Q: Which surface of the target, a DUF4189 domain-containing protein from Sulfitobacter, does this 69-residue minibinder cover?

The target: MRLSRMSFVFLCAAVFAGPAISEVKTFGNAVNMAKVPGVELTTGQRKALKNYSRKKAYFGAFYVVPGTDNFFWTRNFHNLDTAKAAAKKGCEIVSEGKTCKLYALLYPKGTDPNATQLGGLSQRTAKEFNTRYPKRQKNGKFGAFAINGANGYGVSFGWPNAAEANEAAKAYCNAQSARDLASLGIEGRKWAQSKGLDKCRVIDTHSPD

The starting binder: EKDRLKLFKKFAKLTAKIFLKDWDKAAKKLDFIELWKNLAKIFAEAMKKAAKELGVDVDDIDGPDDLDF

In silico complex, binder last:
Amino acid sequence: MRLSRMSFVFLCAAVFAGPAISEVKTFGNAVNMAKVPGVELTTGQRKALKNYSRKKAYFGAFYVVPGTDNFFWTRNFHNLDTAKAAAKKGCEIVSEGKTCKLYALLYPKGTDPNATQLGGLSQRTAKEFNTRYPKRQKNGKFGAFAINGANGYGVSFGWPNAAEANEAAKAYCNAQSARDLASLGIEGRKWAQSKGLDKCRVIDTHSPD
Amino acid sequence: EKDRLKLFKKFAKLTAKIFLKDWDKAAKKLDFIELWKNLAKIFAEAMKKAAKELGVDVDDIDGPDDLDF
Repeated sequence: MRLSRMSFVFLCAAVFAGPAISEVKTFGNAVNMAKVPGVELTTGQRKALKNYSRKKAYFGAFYVVPGTDNFFWTRNFHNLDTAKAAAKKGCEIVSEGKTCKLYALLYPKGTDPNATQLGGLSQRTAKEFNTRYPKRQKNGKFGAFAINGANGYGVSFGWPNAAEANEAAKAYCNAQSARDLASLGIEGRKWAQSKGLDKCRVIDTHSPD
Repeated sequence: EKDRLKLFKKFAKLTAKIFLKDWDKAAKKLDFIELWKNLAKIFAEAMKKAAKELGVDVDDIDGPDDLDF
């Protein structure tokens, strides 16, 4: 019998589970706005930008139809590229066949708004995850936290087991997906669904022990 | 138990359905900024309507606490 052979077939399953899959990324409370030069706003769009700027929350994007009062924005998305895509889509729906241009981005301080795949928990979701979610868990009971691909989240607590807690968090997240994507209108909501943005997944399960 | 989770899923689904109907109706009357100012109110009313239809107490359901939209 000449050779053996078996080298490293056995390691595949153990090595794939990186800590990044089990960790929730958050960015803190400080928000930056980056503006795109060379786009002039109408009076209506300047008013809209003023309202947008009063409640900055990452991740977000602000698109305009130059020379009109048409615009669309996103806030509190979990991912910057998705926030941009949704804001662009919403703008295109209201554009009356005219071109939409990116005017501004909302992103966490200390991050690069030009980075690909910049994301984690949105500012709103991180606040819930780090404060209310752990604080409201009940002694001896399970809870869970779910997010979608857009800006939705769902929370559960007070459940007798993890499976039910997870299902409750997803059910609530699905209701919030409808709420948070509503501004896209019927066509934009179908677009978001086609991209899986309304699909919720559990990112944390609280166990009493 | 099983009935609690089933009822909660029905409540969440019904809330979303009512909310989208009421939102789309409001969108015929309000511009984009005014719609966003009313988002939390329209959603809270949808939750109350869903709870009433299902015979549950809305105060027993931990709803979203995101009034910063």

A: Mainly a long, alanine-rich helix running from about E164 to S183, with the strands beside it. The binder's first helix lies along this target helix, its second reaches the target's aromatic F71, F72 and W73, and its tail loop passes the target's Y172 and several arginines. All structures and binding changes here come from computed predictions, with no laboratory measurement.

Q: What does D62V do in the binder's tail?

A: It is predicted to be neutral, so the start remains the running best. The aspartate forms a salt bridge with the target's R136 and rests against F157, whereas valine finds no lasting partner. Those contacts appear dispensable here.

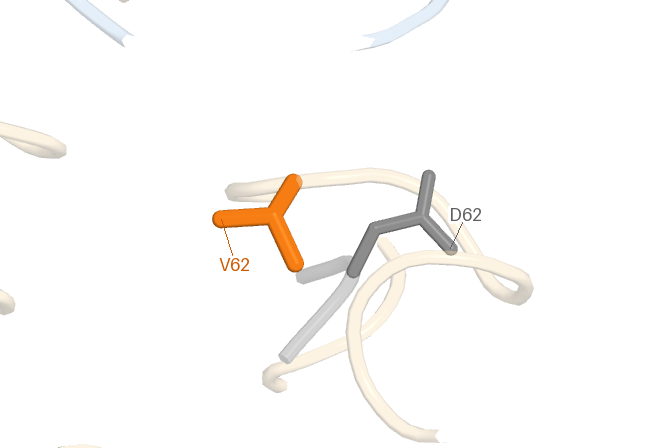
D62V is shown with the old binder laid onto the new pose, the old side chain gray and the new orange, and no target residue (blue in other close-ups) near enough to draw. Dashes in these pictures mark polar contacts in a single prediction; the text follows the consensus of the predictions, so the two can differ.

Q: How about W23F/F69E, in the first helix and the tail?

A: The pair is expected to hurt badly and is dropped. Binder W23 lies against the target's A182 and S183 and hydrogen-bonds to the A182 backbone, while binder F69 leans on target R124. The variant cannot be placed reliably. Phenylalanine lacks tryptophan's ring NH, which may matter, but neither replacement is tested alone.

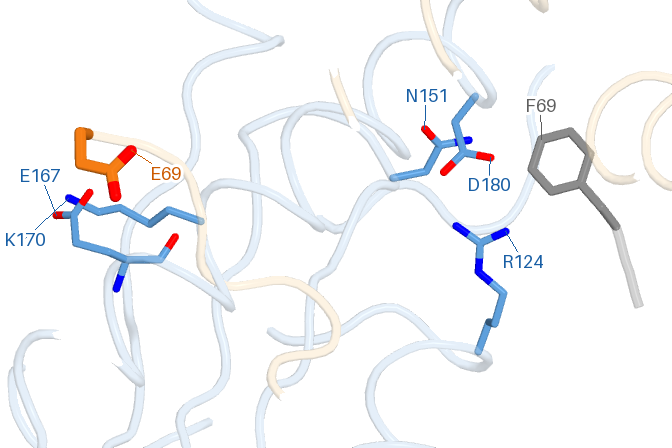
F69E appears with target R124, N151 and D180, the variant laid onto the earlier design's pose.

Q: And F19L, in the first helix?

A: It is predicted to diminish binding sharply, so F19 stays. The ring spans the target's A178, R179 and A182, and leucine keeps only A178 and R179. Small alanines leave a shallow surface that probably takes a broad side chain to cover.

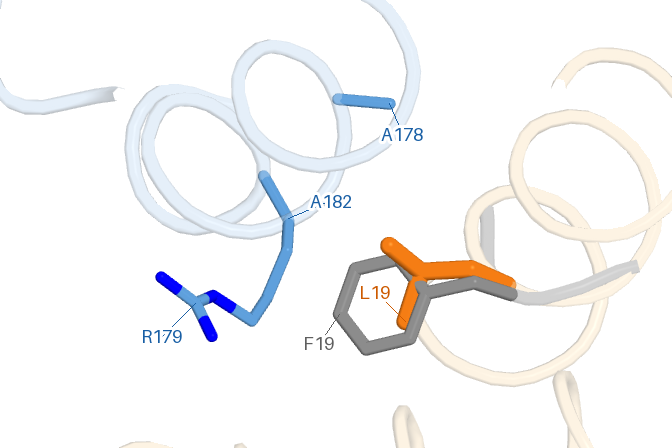
F19L is shown beside target A178, R179 and A182.

Q: What happens with K9D, in the same helix?

A: This is predicted to be strongly deleterious and is not kept. The lysine makes a salt bridge with target E167, and with aspartate the binder has no dependable pose. The likely cause is that attraction turns into repulsion between acids.

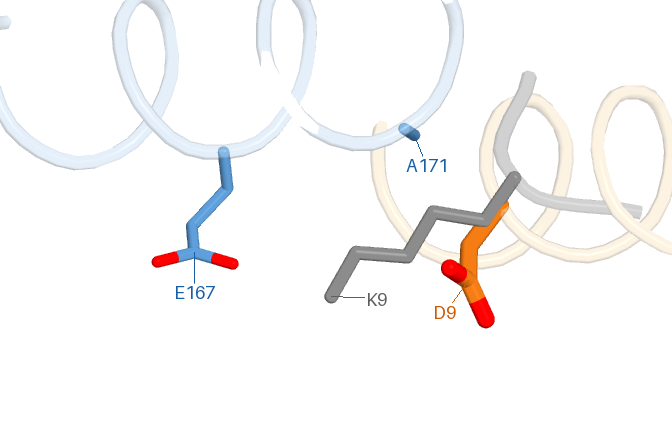
K9D is shown with target E167 and A171.

Q: How does L39R fare in the second helix?

A: It is predicted to boost binding and becomes the running best. Like leucine, arginine lies against target R179, but it also brings positive charge close to that residue and R124, so these contacts do not explain the gain. A salt bridge to target D180, seen in some later models, might contribute.

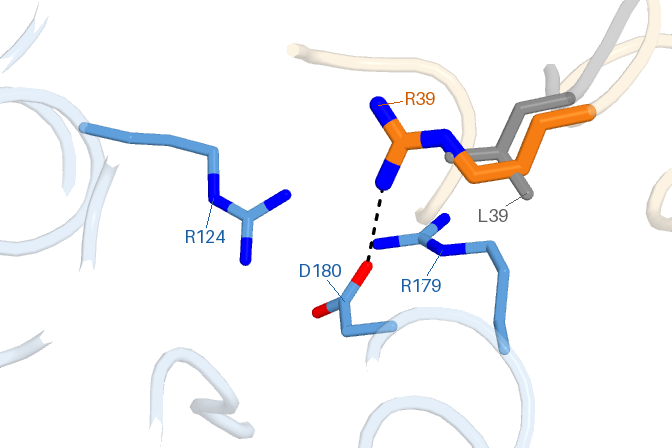
L39R appears among target R124, R179 and D180.

Q: What about R4I/G63W, in the first helix and the tail?

A: By the score it is far inferior to the running best, and is discarded. Binder R4 hydrogen-bonds to the backbone of target G158 and rests on W159, while binder G63 only grazes target R132. No trustworthy pose emerges afterward. Isoleucine's side chain cannot make that bond, and tryptophan may restrict a flexible loop, so either could be responsible.

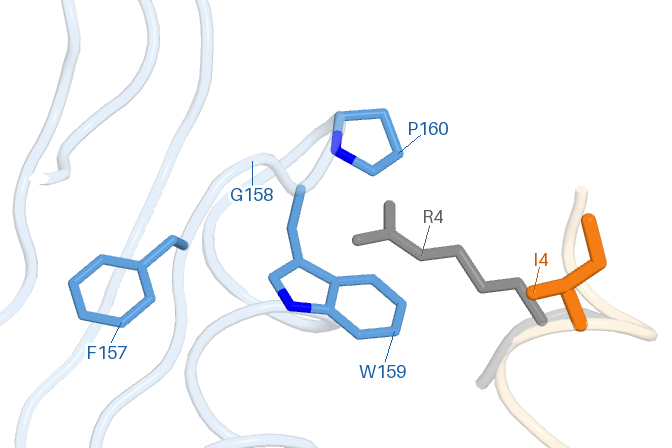
R4I appears with target F157, G158 and W159, the variant laid onto the earlier design's pose.

Q: What comes of L20I, in the first helix?

A: It is predicted to be harmless, without earning a place in the running best. Both isomers touch the target's A178, A182 and R189, suggesting that this patch accepts either branching pattern.

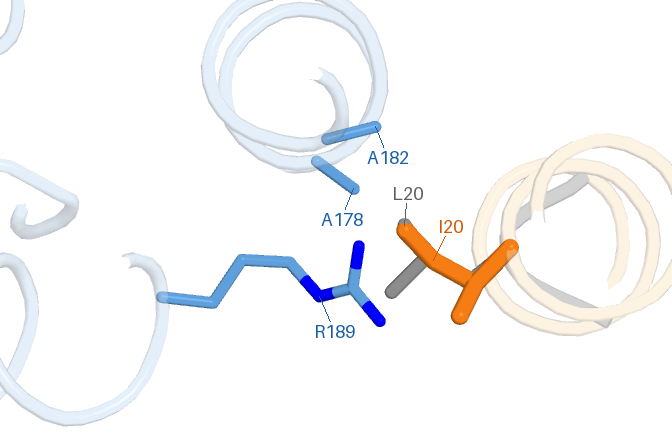
L20I is shown against target A178, A182 and R189.

Q: And F32D/D66L, in the second helix and the tail?

A: That variant is predicted to be very harmful and is set aside. Binder F32 nestles against target F71, F72 and W73, and aspartate holds none of them. Binder D66 only brushes target Y172, and leucine has no stable contact. Nearby, binder I33 loses target A48 and N51. Putting a charge at the aromatic patch is the likelier cause, though it is not isolated.

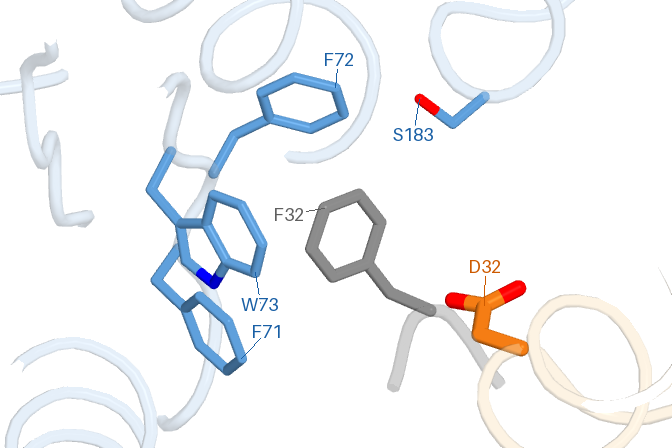
F32D is shown with target F71, F72 and W73.

Q: What is the result of W36M/I61F, also in the second helix and the tail?

A: The pair is predicted to be beneficial, and both replacements join L39R in the running best. Methionine only skims target W73, on which the tryptophan rests. At binder position 61, isoleucine has no regular partner, but phenylalanine lies against target Y172 and adds a backbone hydrogen bond to it. The aromatic contact is a plausible source of the gain, but the credit belongs to the pair.

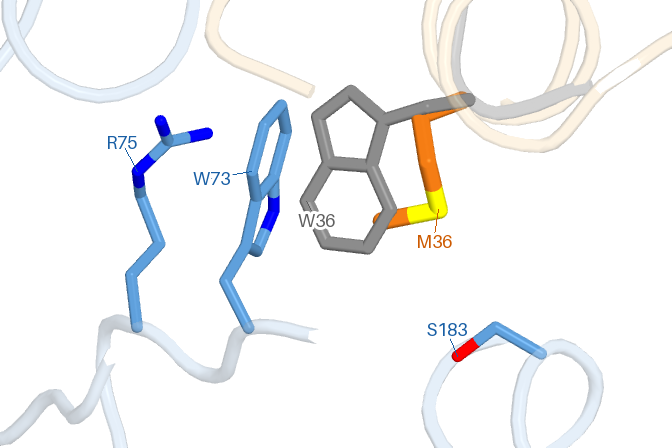
W36M appears beside target W73, R75 and S183.

Q: How does F8V, in the first helix, compare?

A: It is superior by the score and is carried forward. Valine keeps the target's W159 and A168 and trades A171 for Y172. Binder R4 also gains a hydrogen bond to the backbone of target F157, binder F11 reaches target Y172, and binder M36 settles on target W73. The smaller side chain may let its neighbors sit closer.

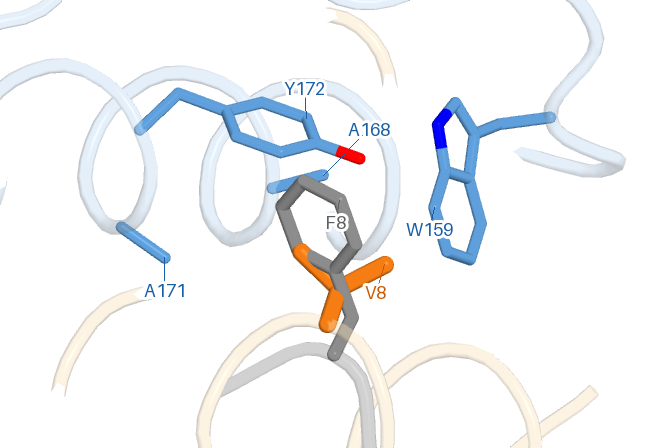
F8V is shown among target W159, A168, A171 and Y172.

Q: What does R4K do near the start of that helix?

A: No real change is predicted, and R4 stays. Lysine still lies on target W159 but loses the hydrogen bonds to the F157 and G158 backbones. A long, positive side chain may be enough here without those bonds.

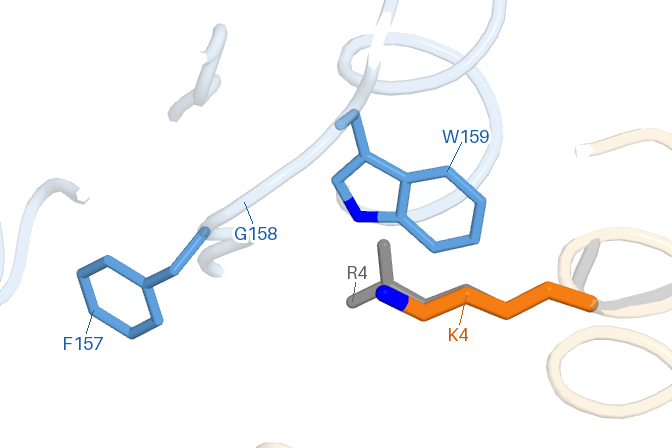
R4K is shown with target F157, G158 and W159.

Q: And F11E/D65Y, in the first helix and the tail?

A: This combination is expected to hurt, so it is left out. Binder F11 sits against target Y172, which glutamate hardly reaches. Binder D65 has faint contacts with target E128, R132, R136 and Y153, and tyrosine retains only the one with R132. Lost aromatic packing at position 11 could explain the decline, though the two effects cannot be separated.

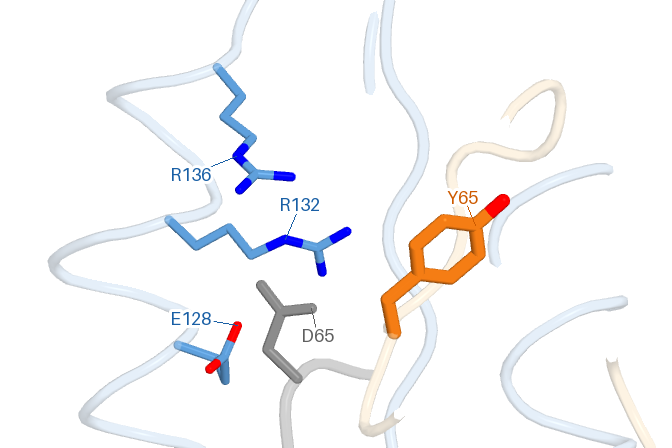
D65Y appears near target E128, R132 and R136.

Q: What about M36I, in the second helix?

A: The prediction is neutral, and methionine is retained. Its packing against target W73 gives way to glancing contacts with W73, R75 and S183. A snug fit at this position seems unnecessary.

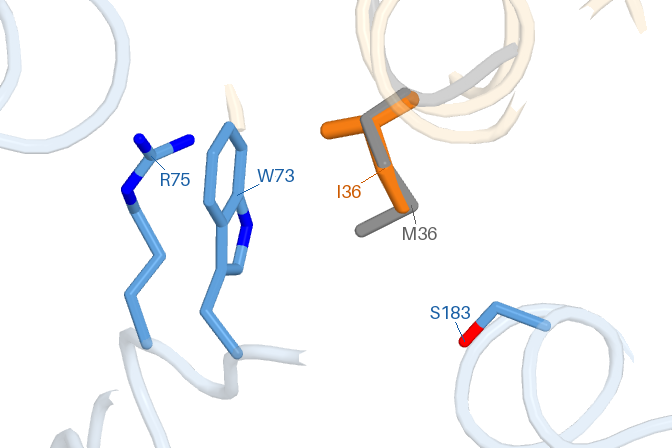
M36I is shown beside target W73, R75 and S183.

Q: How does K2N fare, at the beginning of the first helix?

A: It is level by the score and is not adopted. Lysine and asparagine both just graze target E164, so the positive charge probably contributes little at this edge.

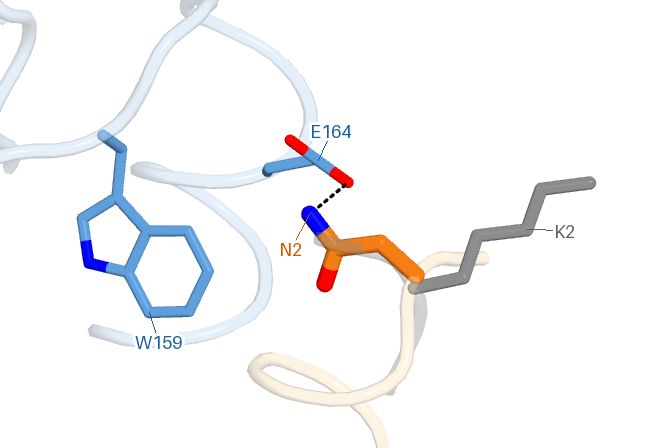
K2N is shown with target W159 and E164.

Q: What happens with E53K/F69E, in the second helix and the tail?

A: Together they are predicted to be harmless, leaving the running best unchanged. Binder position 53 has no persistent target contact with either charge. Binder F69 now rests on target K55, while glutamate only brushes K55, R75 and N76. This tolerance points toward W23F as the trouble in W23F/F69E, although the surrounding design differs.

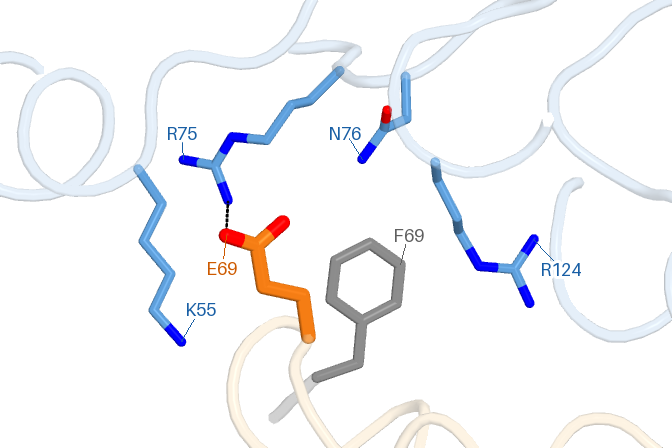
F69E appears near target K55, R75, N76 and R124.

Q: And L5N/F43R, one in each helix?

A: They are predicted to diminish binding, and neither is kept. Binder L5 fits among target W159, E164, E167 and A168, whereas asparagine packs only against W159 and hydrogen-bonds to the E164 backbone. Binder F43 covers target A175, Q176 and R179, while arginine keeps just R179, whose charge it shares. Both replacements give up nonpolar coverage, so either may contribute.

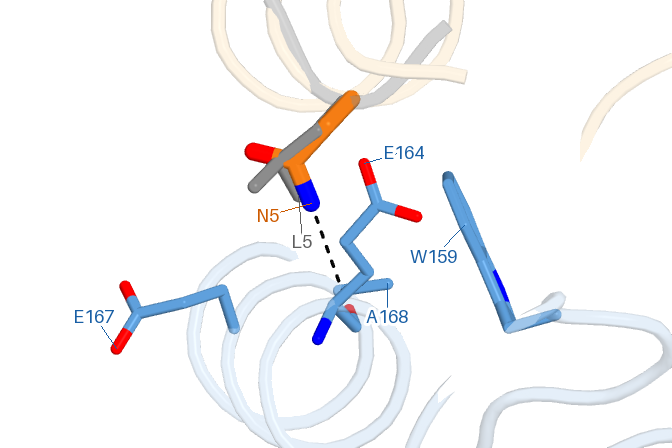
L5N is shown among target W159, E164, E167 and A168.

Q: What does E1M do at the binder's N-terminus?

A: It is expected neither to help nor to hurt, so E1 remains. Glutamate scarcely reaches target E164 and methionine has no settled contact, consistent with a position at the fringe of the interface.

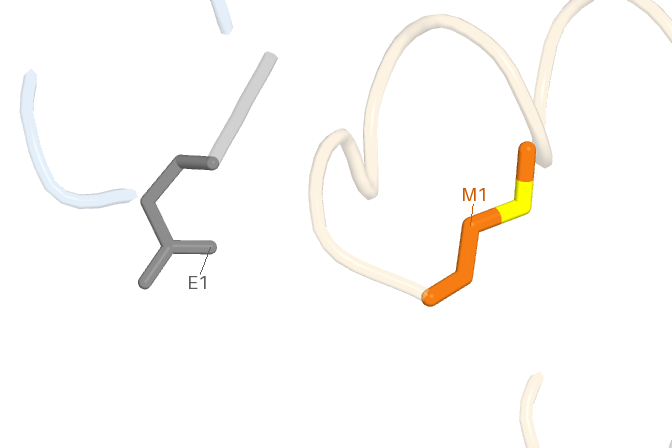
E1M is shown with the old binder laid onto the new pose and no target residue close enough to draw.

Q: Which design ranks best overall?

A: The one carrying F8V/W36M/L39R/I61F. It is far superior to the start by the score, and its interface is predicted with confidence.

Its sequence: EKDRLKLVKKFAKLTAKIFLKDWDKAAKKLDFIELMKNRAKIFAEAMKKAAKELGVDVDDFDGPDDLDF

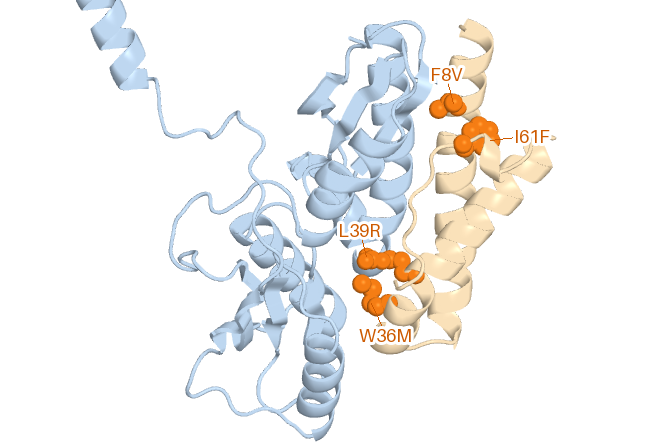
The whole final complex has the target in pale blue and the binder in pale orange, with the side chains that differ from the start as orange spheres.

Q: So what does this target want from a binder?

A: The predictions favor nonpolar coverage of its alanine-rich helix, with side chains sized to each site. On the binder, that means a broad phenylalanine at 19, a smaller valine at 8 and, alongside them, a lysine at 9 to pair with target E167. Arginine is preferred to leucine at binder position 39, for unclear reasons.

Evidence from paired replacements is less certain, but it supports binder W23 over target A182, binder F32 on the target's aromatic strand, and hydrophobic binder residues at 5 and 43. It also supports binder F11 and F61 around target Y172, with F61 assessed only together with M36. Binder position 4 accepts arginine or lysine, 20 takes leucine or isoleucine, and 36 takes methionine or isoleucine, while 1, 2, 53, 62 and 69 appear more forgiving.

The predictions disfavor an acid facing target E167, a leucine in place of the ring at binder position 19 and, more tentatively, charged or polar side chains in place of the binder's hydrophobic contacts at 5, 11, 32 and 43.